# Side-chain swaps in a minibinder against a cupin protein

The target was a cupin domain-containing protein from Actinomycetota.

Target sequence: MHSFGFEDVRRRLEDANGGYEIVHASPGLEIGVYVLVAPEPDRQQPHADDEIYIPIAGSGTLQVEGEDVPVREGEALFVEAGAEHRFTAYESLSLLVVFARPAE

Starting minibinder: HSIEERRRLEELREQKEELEEEFDEAEEEFNEFLEEMAEEGGELNPEERRELAMEAARLFMNLMQLYQMYKNVEREIEELLAQ

Folding the sequences together gives this model.
Amino acid sequence: MHSFGFEDVRRRLEDANGGYEIVHASPGLEIGVYVLVAPEPDRQQPHADDEIYIPIAGSGTLQVEGEDVPVREGEALFVEAGAEHRFTAYESLSLLVVFARPAE
Amino acid sequence: HSIEERRRLEELREQKEELEEEFDEAEEEFNEFLEEMAEEGGELNPEERRELAMEAARLFMNLMQLYQMYKNVEREIEELLAQ
């Protein structure tokens, strides 16, 4: 049985109190692990590409253009390019992020 | 352990092996998808890029689901053995 291949990255980022690490990059596709740890707020800015978030561990809320969407295990979250969004209400939240095209 | 407990443990061990095989197959599929994406050099329009991102997400969610199911079965086995 393989370990879940992103667990080492997730743990390292959680131990560092959050961060983002790219784990795959190809033409048109970037995949990273994003970890948020309270009390540090989510400071991200709107991105030029569509994004999909897949919860790995933890819980929280995603605010998208002022609307609250719960972060639920097993449910991917889609954010359109240019939309304002930020995660809130977390203690520790780990996600896989899929960008439809890497931002420069 | 009772006869029923031994039967349950055998069932769980079989489930664990089946999930391990399914996980390995799903992981291979995900990695092959990523390798194919790394080899493509053509430009993609925004909709094509979105569809690739959704496919990656689908493959990852399946992989994560299988992993979680395996860990749940593993935990149940440990609980039966610890009583």

All structures and outcomes here came from structure prediction, with no binding measured.

## Ala38Phe + Met54Gln

This mutant was expected to be a much weaker binder than the starting design, our initial baseline. Binder Ala38, on helix 1, had grazed target His24, Ser26 and Pro27, while binder Met54, on helix 2, had rested against target Ile52. The mutant could not be placed reliably. Crowding at 38 or a polar amide against isoleucine could have been responsible.

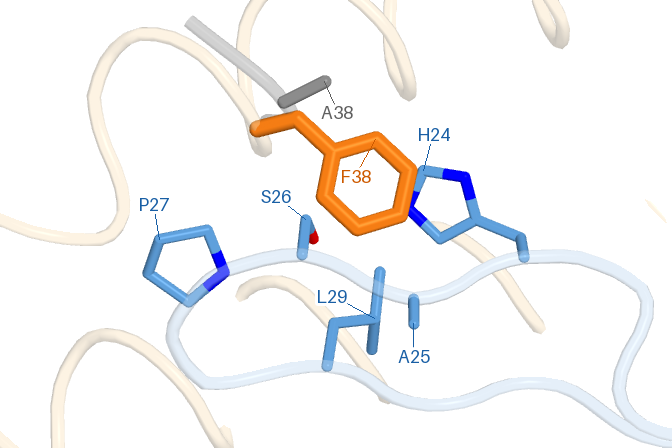
Ala38Phe overlaid on the baseline pose, with the old side chain gray, the new one orange, and target residues including His24, Ser26 and Pro27 blue. These views use one predicted model apiece and draw its polar contacts as dashes; a bond that most other predictions lack is treated as absent in the text.

## Phe33Trp + Met64Ile

These swaps were predicted to destabilize the complex severely, leaving no trustworthy arrangement. Binder Phe33 had brushed target Leu29, and binder Met64 had leaned on target Ile54. Both replacements were hydrophobic, so I suspected shape: tryptophan needs more room, and isoleucine branches close to the backbone, where methionine is slender.

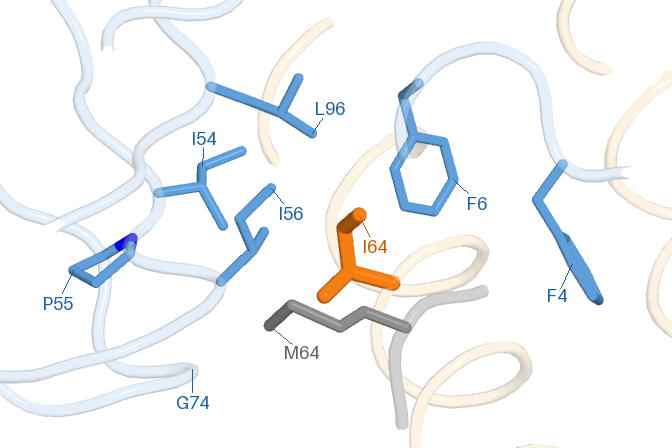
Met64Ile among target Phe4, Phe6, Ile54 and Ile56.

## Phe60Val + Tyr70Thr

A far weaker binder was expected from this pair. Binder Phe60 had sat in a hydrophobic patch formed by target Phe4, Phe6, Ile54, Ile56 and Leu96, and binder Tyr70 had covered target Met1. No dependable complex emerged. Valine probably could not fill the space left by the ring, although losing the tyrosine may also have mattered.

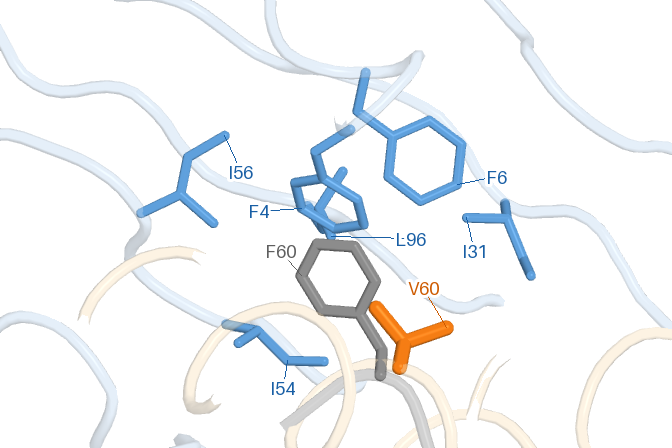
Phe60Val with target Phe4, Phe6, Ile54, Ile56 and Leu96.

## Glu27Ser

This swap alone was predicted to destabilize the complex greatly. Binder Glu27 had only skimmed target His2, yet with serine the binder's placement became uncertain. That marginal contact did not explain so large an effect, though serine's lower helix propensity may have contributed.

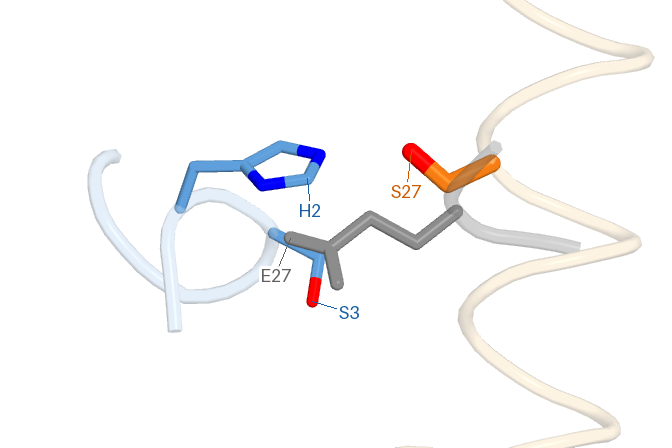
Glu27Ser beside target His2 and Ser3.

## Arg49Val

The valine mutant was expected to be a weaker binder. Binder Arg49 had lain against target Gly28, Ala100 and Arg101, bringing two positive charges close together. Valine removed that pairing, kept those neighbours and added target Pro102, but binder Met64 lost contact with target Ile54. Any electrostatic relief was apparently outweighed, perhaps because valine suits a helix poorly.

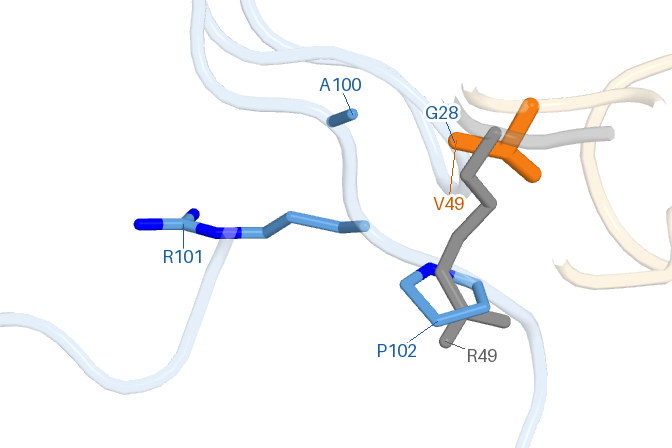
Arg49Val near target Gly28, Ala100, Arg101 and Pro102.

## Arg49Gln + Arg50Lys

Replacing both arginines was predicted to destabilize the complex sharply. Next to Arg49, binder Arg50 had formed a salt bridge with target Asp50 and lain against target Phe78. Lysine keeps the charge but lacks arginine's flat hydrogen-bonding head. Without a credible model of the mutant complex, I could not tell which swap had cost more.

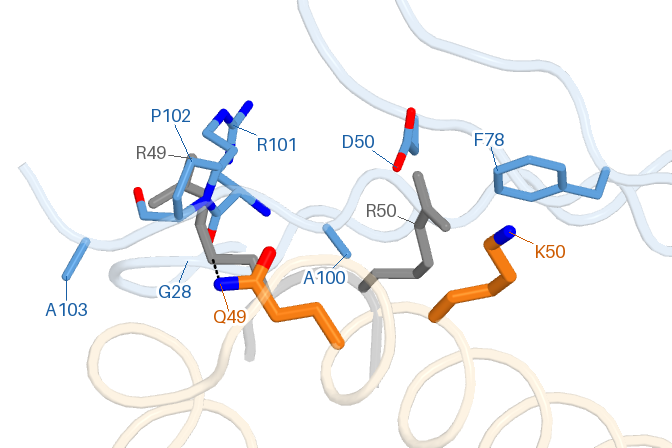
Arg49Gln + Arg50Lys with target Asp50, Phe78, Ala100 and Arg101.

## Ala57Met + Tyr67Met

This combination was expected to give a weaker binder, and its docking was uncertain. Binder Ala57 had fitted against target Ile52, and binder Tyr67 against target Met1 and Phe4. Methionine may have been too long for the first site, or a poor substitute for a ring at the second.

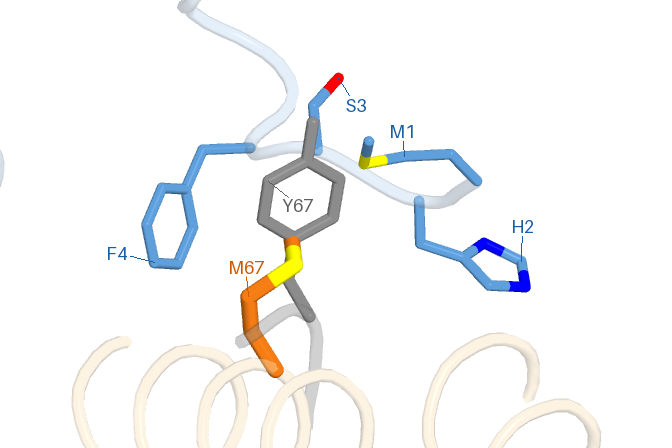
Tyr67Met beside target Met1, His2, Ser3 and Phe4.

## Glu27Gln

Glutamine at binder position 27 was predicted to destabilize the complex, though less than serine had. Its faint contact shifted from target His2 to Ser3, and binder Met61 lost target Ala76. Together, the two mutants suggested that both the length and the charge of glutamate mattered, for reasons the contacts left unclear.

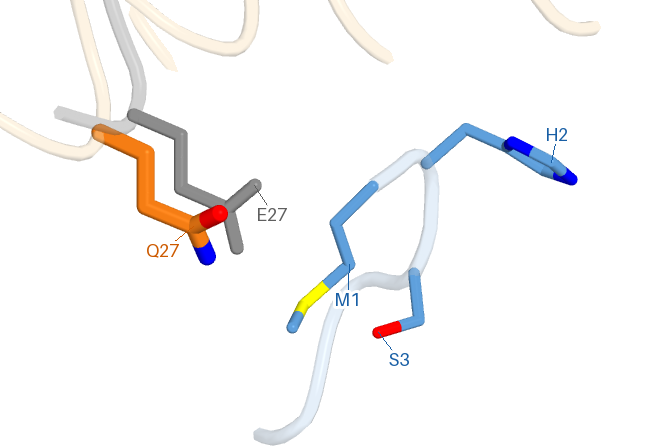
Glu27Gln near target Met1, His2 and Ser3.

## Phe30Met + Ala38Gly

Here the expectation was a much weaker binder, with no well-defined binding mode. Binder Phe30 had met target Phe6, while binder Ala38 had sat at the edge of target His24, Ser26 and Pro27. Losing the aromatic pairing was one plausible cause, and loosening helix 1 with glycine was another.

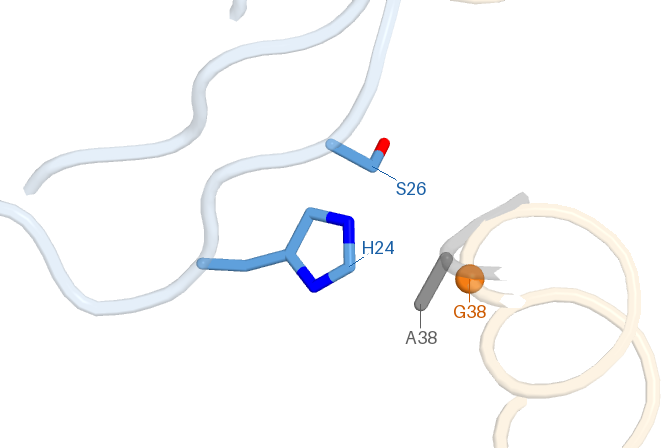
Ala38Gly overlaid on the baseline pose, beside target His24 and Ser26.

## Ala56Trp

Tryptophan here was predicted to destabilize the complex badly. Binder Ala56 had made only glancing contact with target Leu29, Ile31 and Val98, which could look like a hydrophobic gap worth filling. The mutant found no convincing fit, so the gap was probably too small for an indole ring.

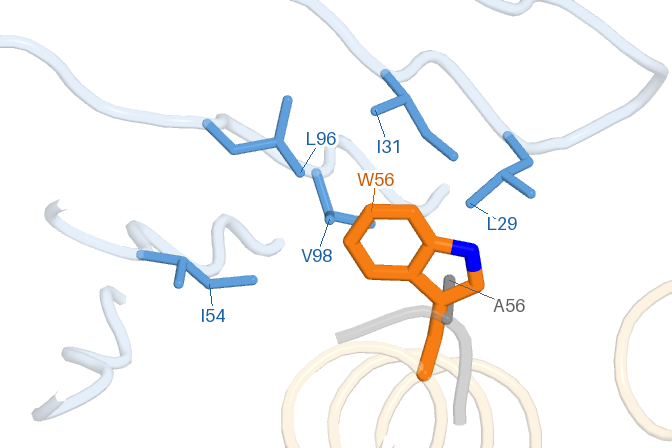
Ala56Trp facing target Leu29, Ile31 and Val98.

## Ala38Thr + Met54Phe

This pair was predicted to stabilize the complex, and it became the new baseline. Binder Thr38 kept alanine's light contacts, whereas binder Phe54 retained target Ile52 and also reached target Phe78. Elsewhere, binder Arg49 gained a hydrogen bond to the backbone of target Arg101, and binder Met64 lost target Ile54. The added contact between aromatic rings seemed the likeliest benefit, but neither swap was tested alone.

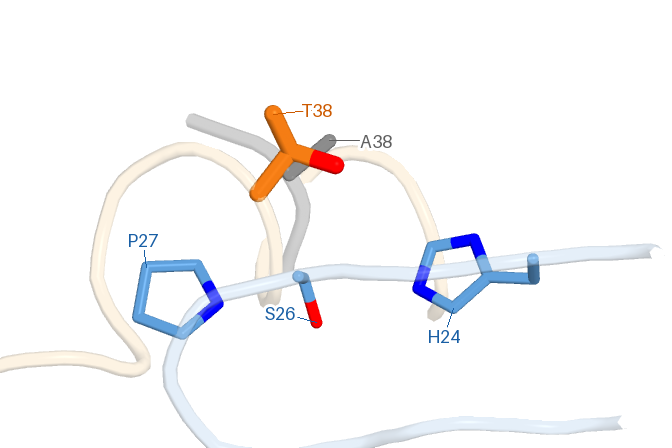
Ala38Thr beside target His24, Ser26 and Pro27.

## Met64Phe

Adding Met64Phe was expected to make a stronger binder, and the swap was carried forward. In the baseline, binder Met64 had contacted target Ile56; phenylalanine held that contact and added target Phe4. Binder Gln68 gained a hydrogen bond to target Glu73, and binder Arg49 and Ala56 settled against target Ala100 and Leu29, respectively, although binder Ala57 lost target Ile54. A broad ring apparently covered this hydrophobic surface better than methionine had.

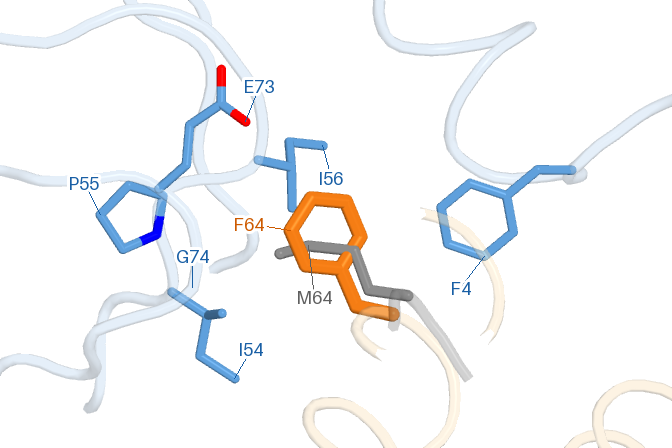
Met64Phe with target Phe4, Ile54, Ile56 and Glu73.

## Leu52Trp + Phe54Tyr

Relative to the updated baseline, these swaps were predicted to destabilize the complex. Binder Leu52 had grazed target Leu29, but tryptophan found no lasting partner. Binder Tyr54 still contacted target Ile52 and Phe78. Contacts along helix 1 rearranged, with binder Phe23 trading target Phe4 for Ser3, and binder Phe30 trading target Phe6 for Phe4. Either the added bulk or the hydroxyl could have shifted the fit.

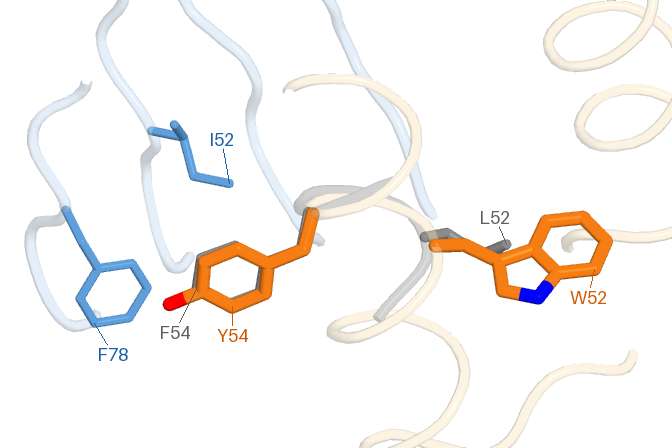
Leu52Trp + Phe54Tyr with target Ile52 and Phe78.

## Glu20Tyr + Ala53Thr

A weaker binder was expected from this mutant. Binder Glu20 had rested on target Met1, whereas tyrosine made no persistent contact. Binder Ala53 had sat against target Ala100; threonine hydrogen-bonded to that residue's backbone and touched target Ile52 and Val98. Among other shifts, binder Phe30 exchanged target Phe6 for Ile31, and binder Arg49 lost target Gly28 and its hydrogen bond to target Arg101. The new contacts apparently did not repay the losses.

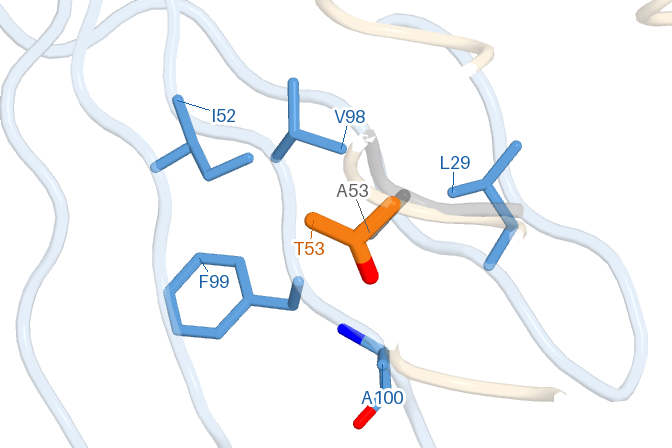
Ala53Thr among target Ile52, Val98 and Ala100.

## Phe33Trp + Tyr67Asn

This pair was predicted to destabilize the complex drastically, leaving no reliable structure to inspect. Binder Phe33 had lightly touched target Leu29, and binder Tyr67 had lain against target Phe4. Trp33 had now appeared in two much poorer mutants, but never alone, and a small polar asparagine opposite a phenyl ring was also suspect.

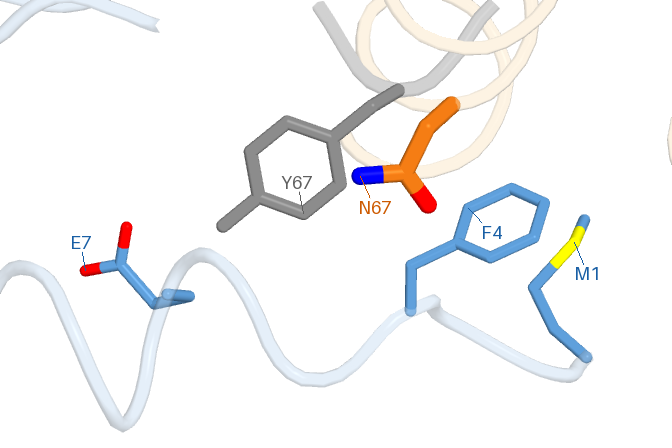
Tyr67Asn near target Met1, Phe4 and Glu7.

## Leu52Asn + Gln68Lys

This mutant was expected to be a stronger binder, and both swaps joined the baseline. Binder Lys68 replaced glutamine's hydrogen bond to target Glu73 with a salt bridge, while binder Asn52 stayed at the fringe of target Leu29. Binder Met37 gained target Leu29 and binder Phe64 gained target Glu73, though binder Arg49 lost its hydrogen bond to the target backbone. Charge pairing was an attractive explanation, but I could not separate it from the change at 52.

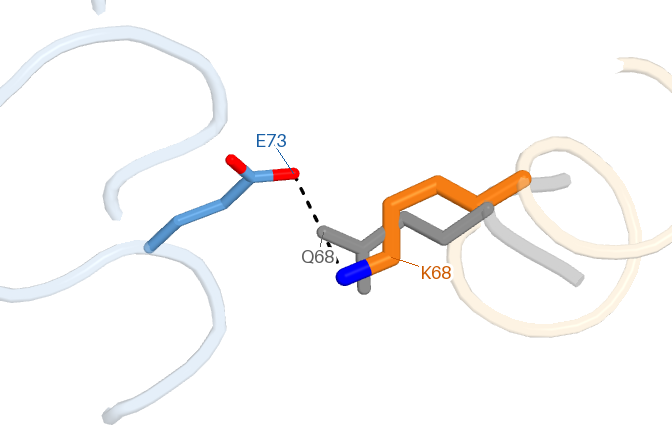
Gln68Lys opposite target Glu73.

## Phe33Asp + Tyr67His

Together these swaps were predicted to destabilize the complex. Binder Asp33 lost phenylalanine's light touch on target Leu29, while binder His67 remained against target Phe4. Binder Thr38 gained target Ser26, but binder Met37 left target Leu29, and binder Phe60 and Leu63 both left target Phe4. The more polar side chains may have loosened the surrounding hydrophobic packing.

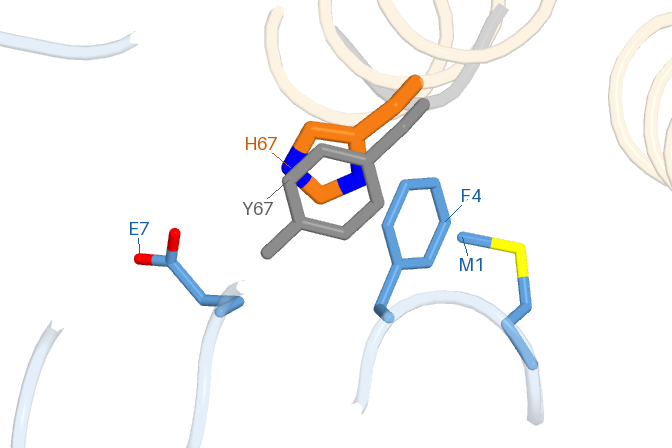
Tyr67His near target Met1, Phe4 and Glu7.

## Arg50Lys + Tyr67Trp

Predicted stability was essentially unchanged, and the baseline stood. Binder Lys50 gave up arginine's salt bridge to target Asp50 and lay against target Phe78, while binder Trp67 kept target Phe4. The salt bridge thus seemed dispensable in this setting, and lysine might not have been the main problem in Arg49Gln + Arg50Lys.

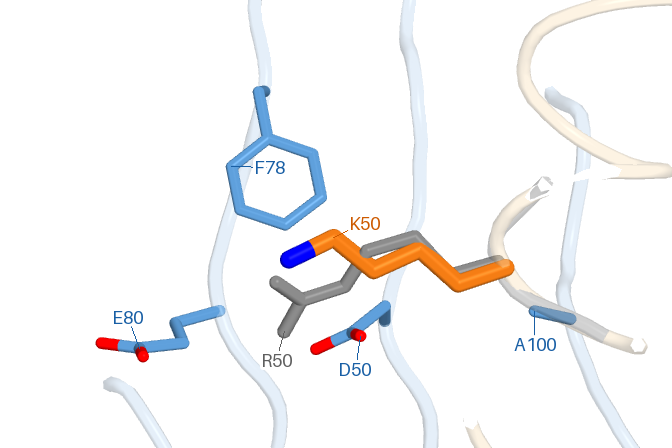
Arg50Lys with target Asp50, Phe78, Glu80 and Ala100.

## Asn45Ser + Tyr67Trp

This mutant was expected to bind about as well as the baseline and was not kept. Binder position 45, in the loop, made no sustained target contact with either side chain. Binder Trp67 spread from target Phe4 onto His2 and Ser3, while binder Glu20 and Phe23 lost target Met1. The larger ring seemed to redistribute contacts without a net benefit.

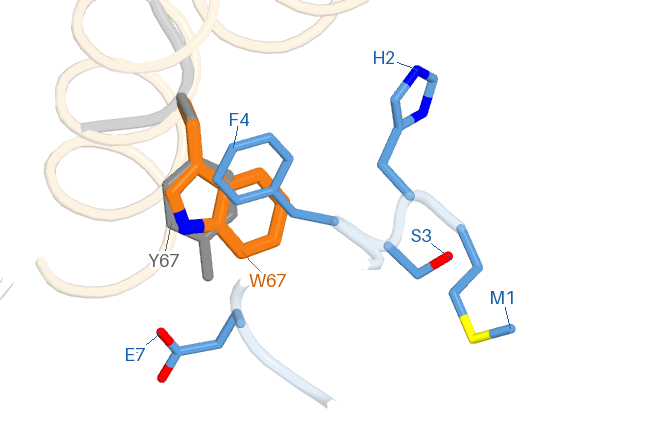
Tyr67Trp beside target Met1, His2, Ser3 and Phe4.

## Ala38Thr + Leu52Asn + Met54Phe + Met64Phe + Gln68Lys

The best design carried these five swaps. It was expected to be a much stronger binder than the starting design, and its interface was predicted with confidence.

Final minibinder: HSIEERRRLEELREQKEELEEEFDEAEEEFNEFLEEMTEEGGELNPEERRENAFEAARLFMNLFQLYKMYKNVEREIEELLAQ

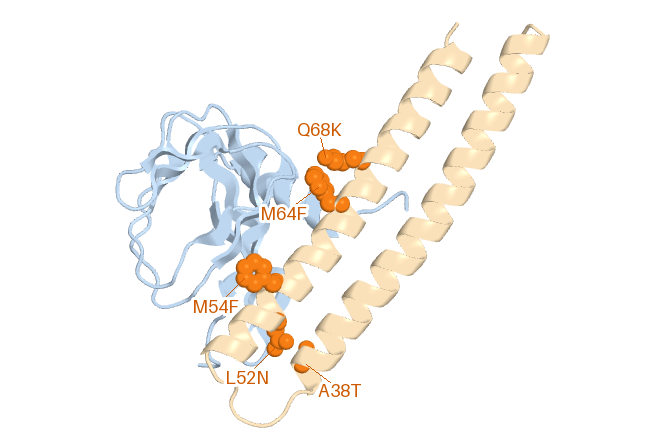
The final complex, with the target pale blue, the binder pale orange and the side chains changed from the start as orange spheres.

## What the target wanted from a binder

The predictions favored an aromatic face on binder helix 2. Its Phe60 occupied the patch of target Phe4, Phe6, Ile54, Ile56 and Leu96. Binder Phe64, the only gain isolated by a single swap, spanned target Phe4 and Ile56, while binder Phe54 covered target Ile52 and Phe78. Tyrosine or tryptophan suited binder position 67, against target Phe4. From helix 1, binder Phe23 met target Met1 and Phe4, and binder Phe30 met target Phe6.

Between the rings, the models favored alanine at binder positions 53, 56 and 57, with the cleanest evidence at 56. Around the edge, they favored keeping binder Glu27 and Arg49, and placing lysine at 68 opposite target Glu73, although that lysine arrived together with Asn52.

The clearest things to avoid in the binder, by these predictions, were tryptophan at 56, serine or glutamine at 27, and valine at 49. Paired swaps also cautioned against removing the rings at 30, 60 or 70, replacing Phe33 with tryptophan or aspartate, shrinking Tyr67, and putting phenylalanine or glycine at 38.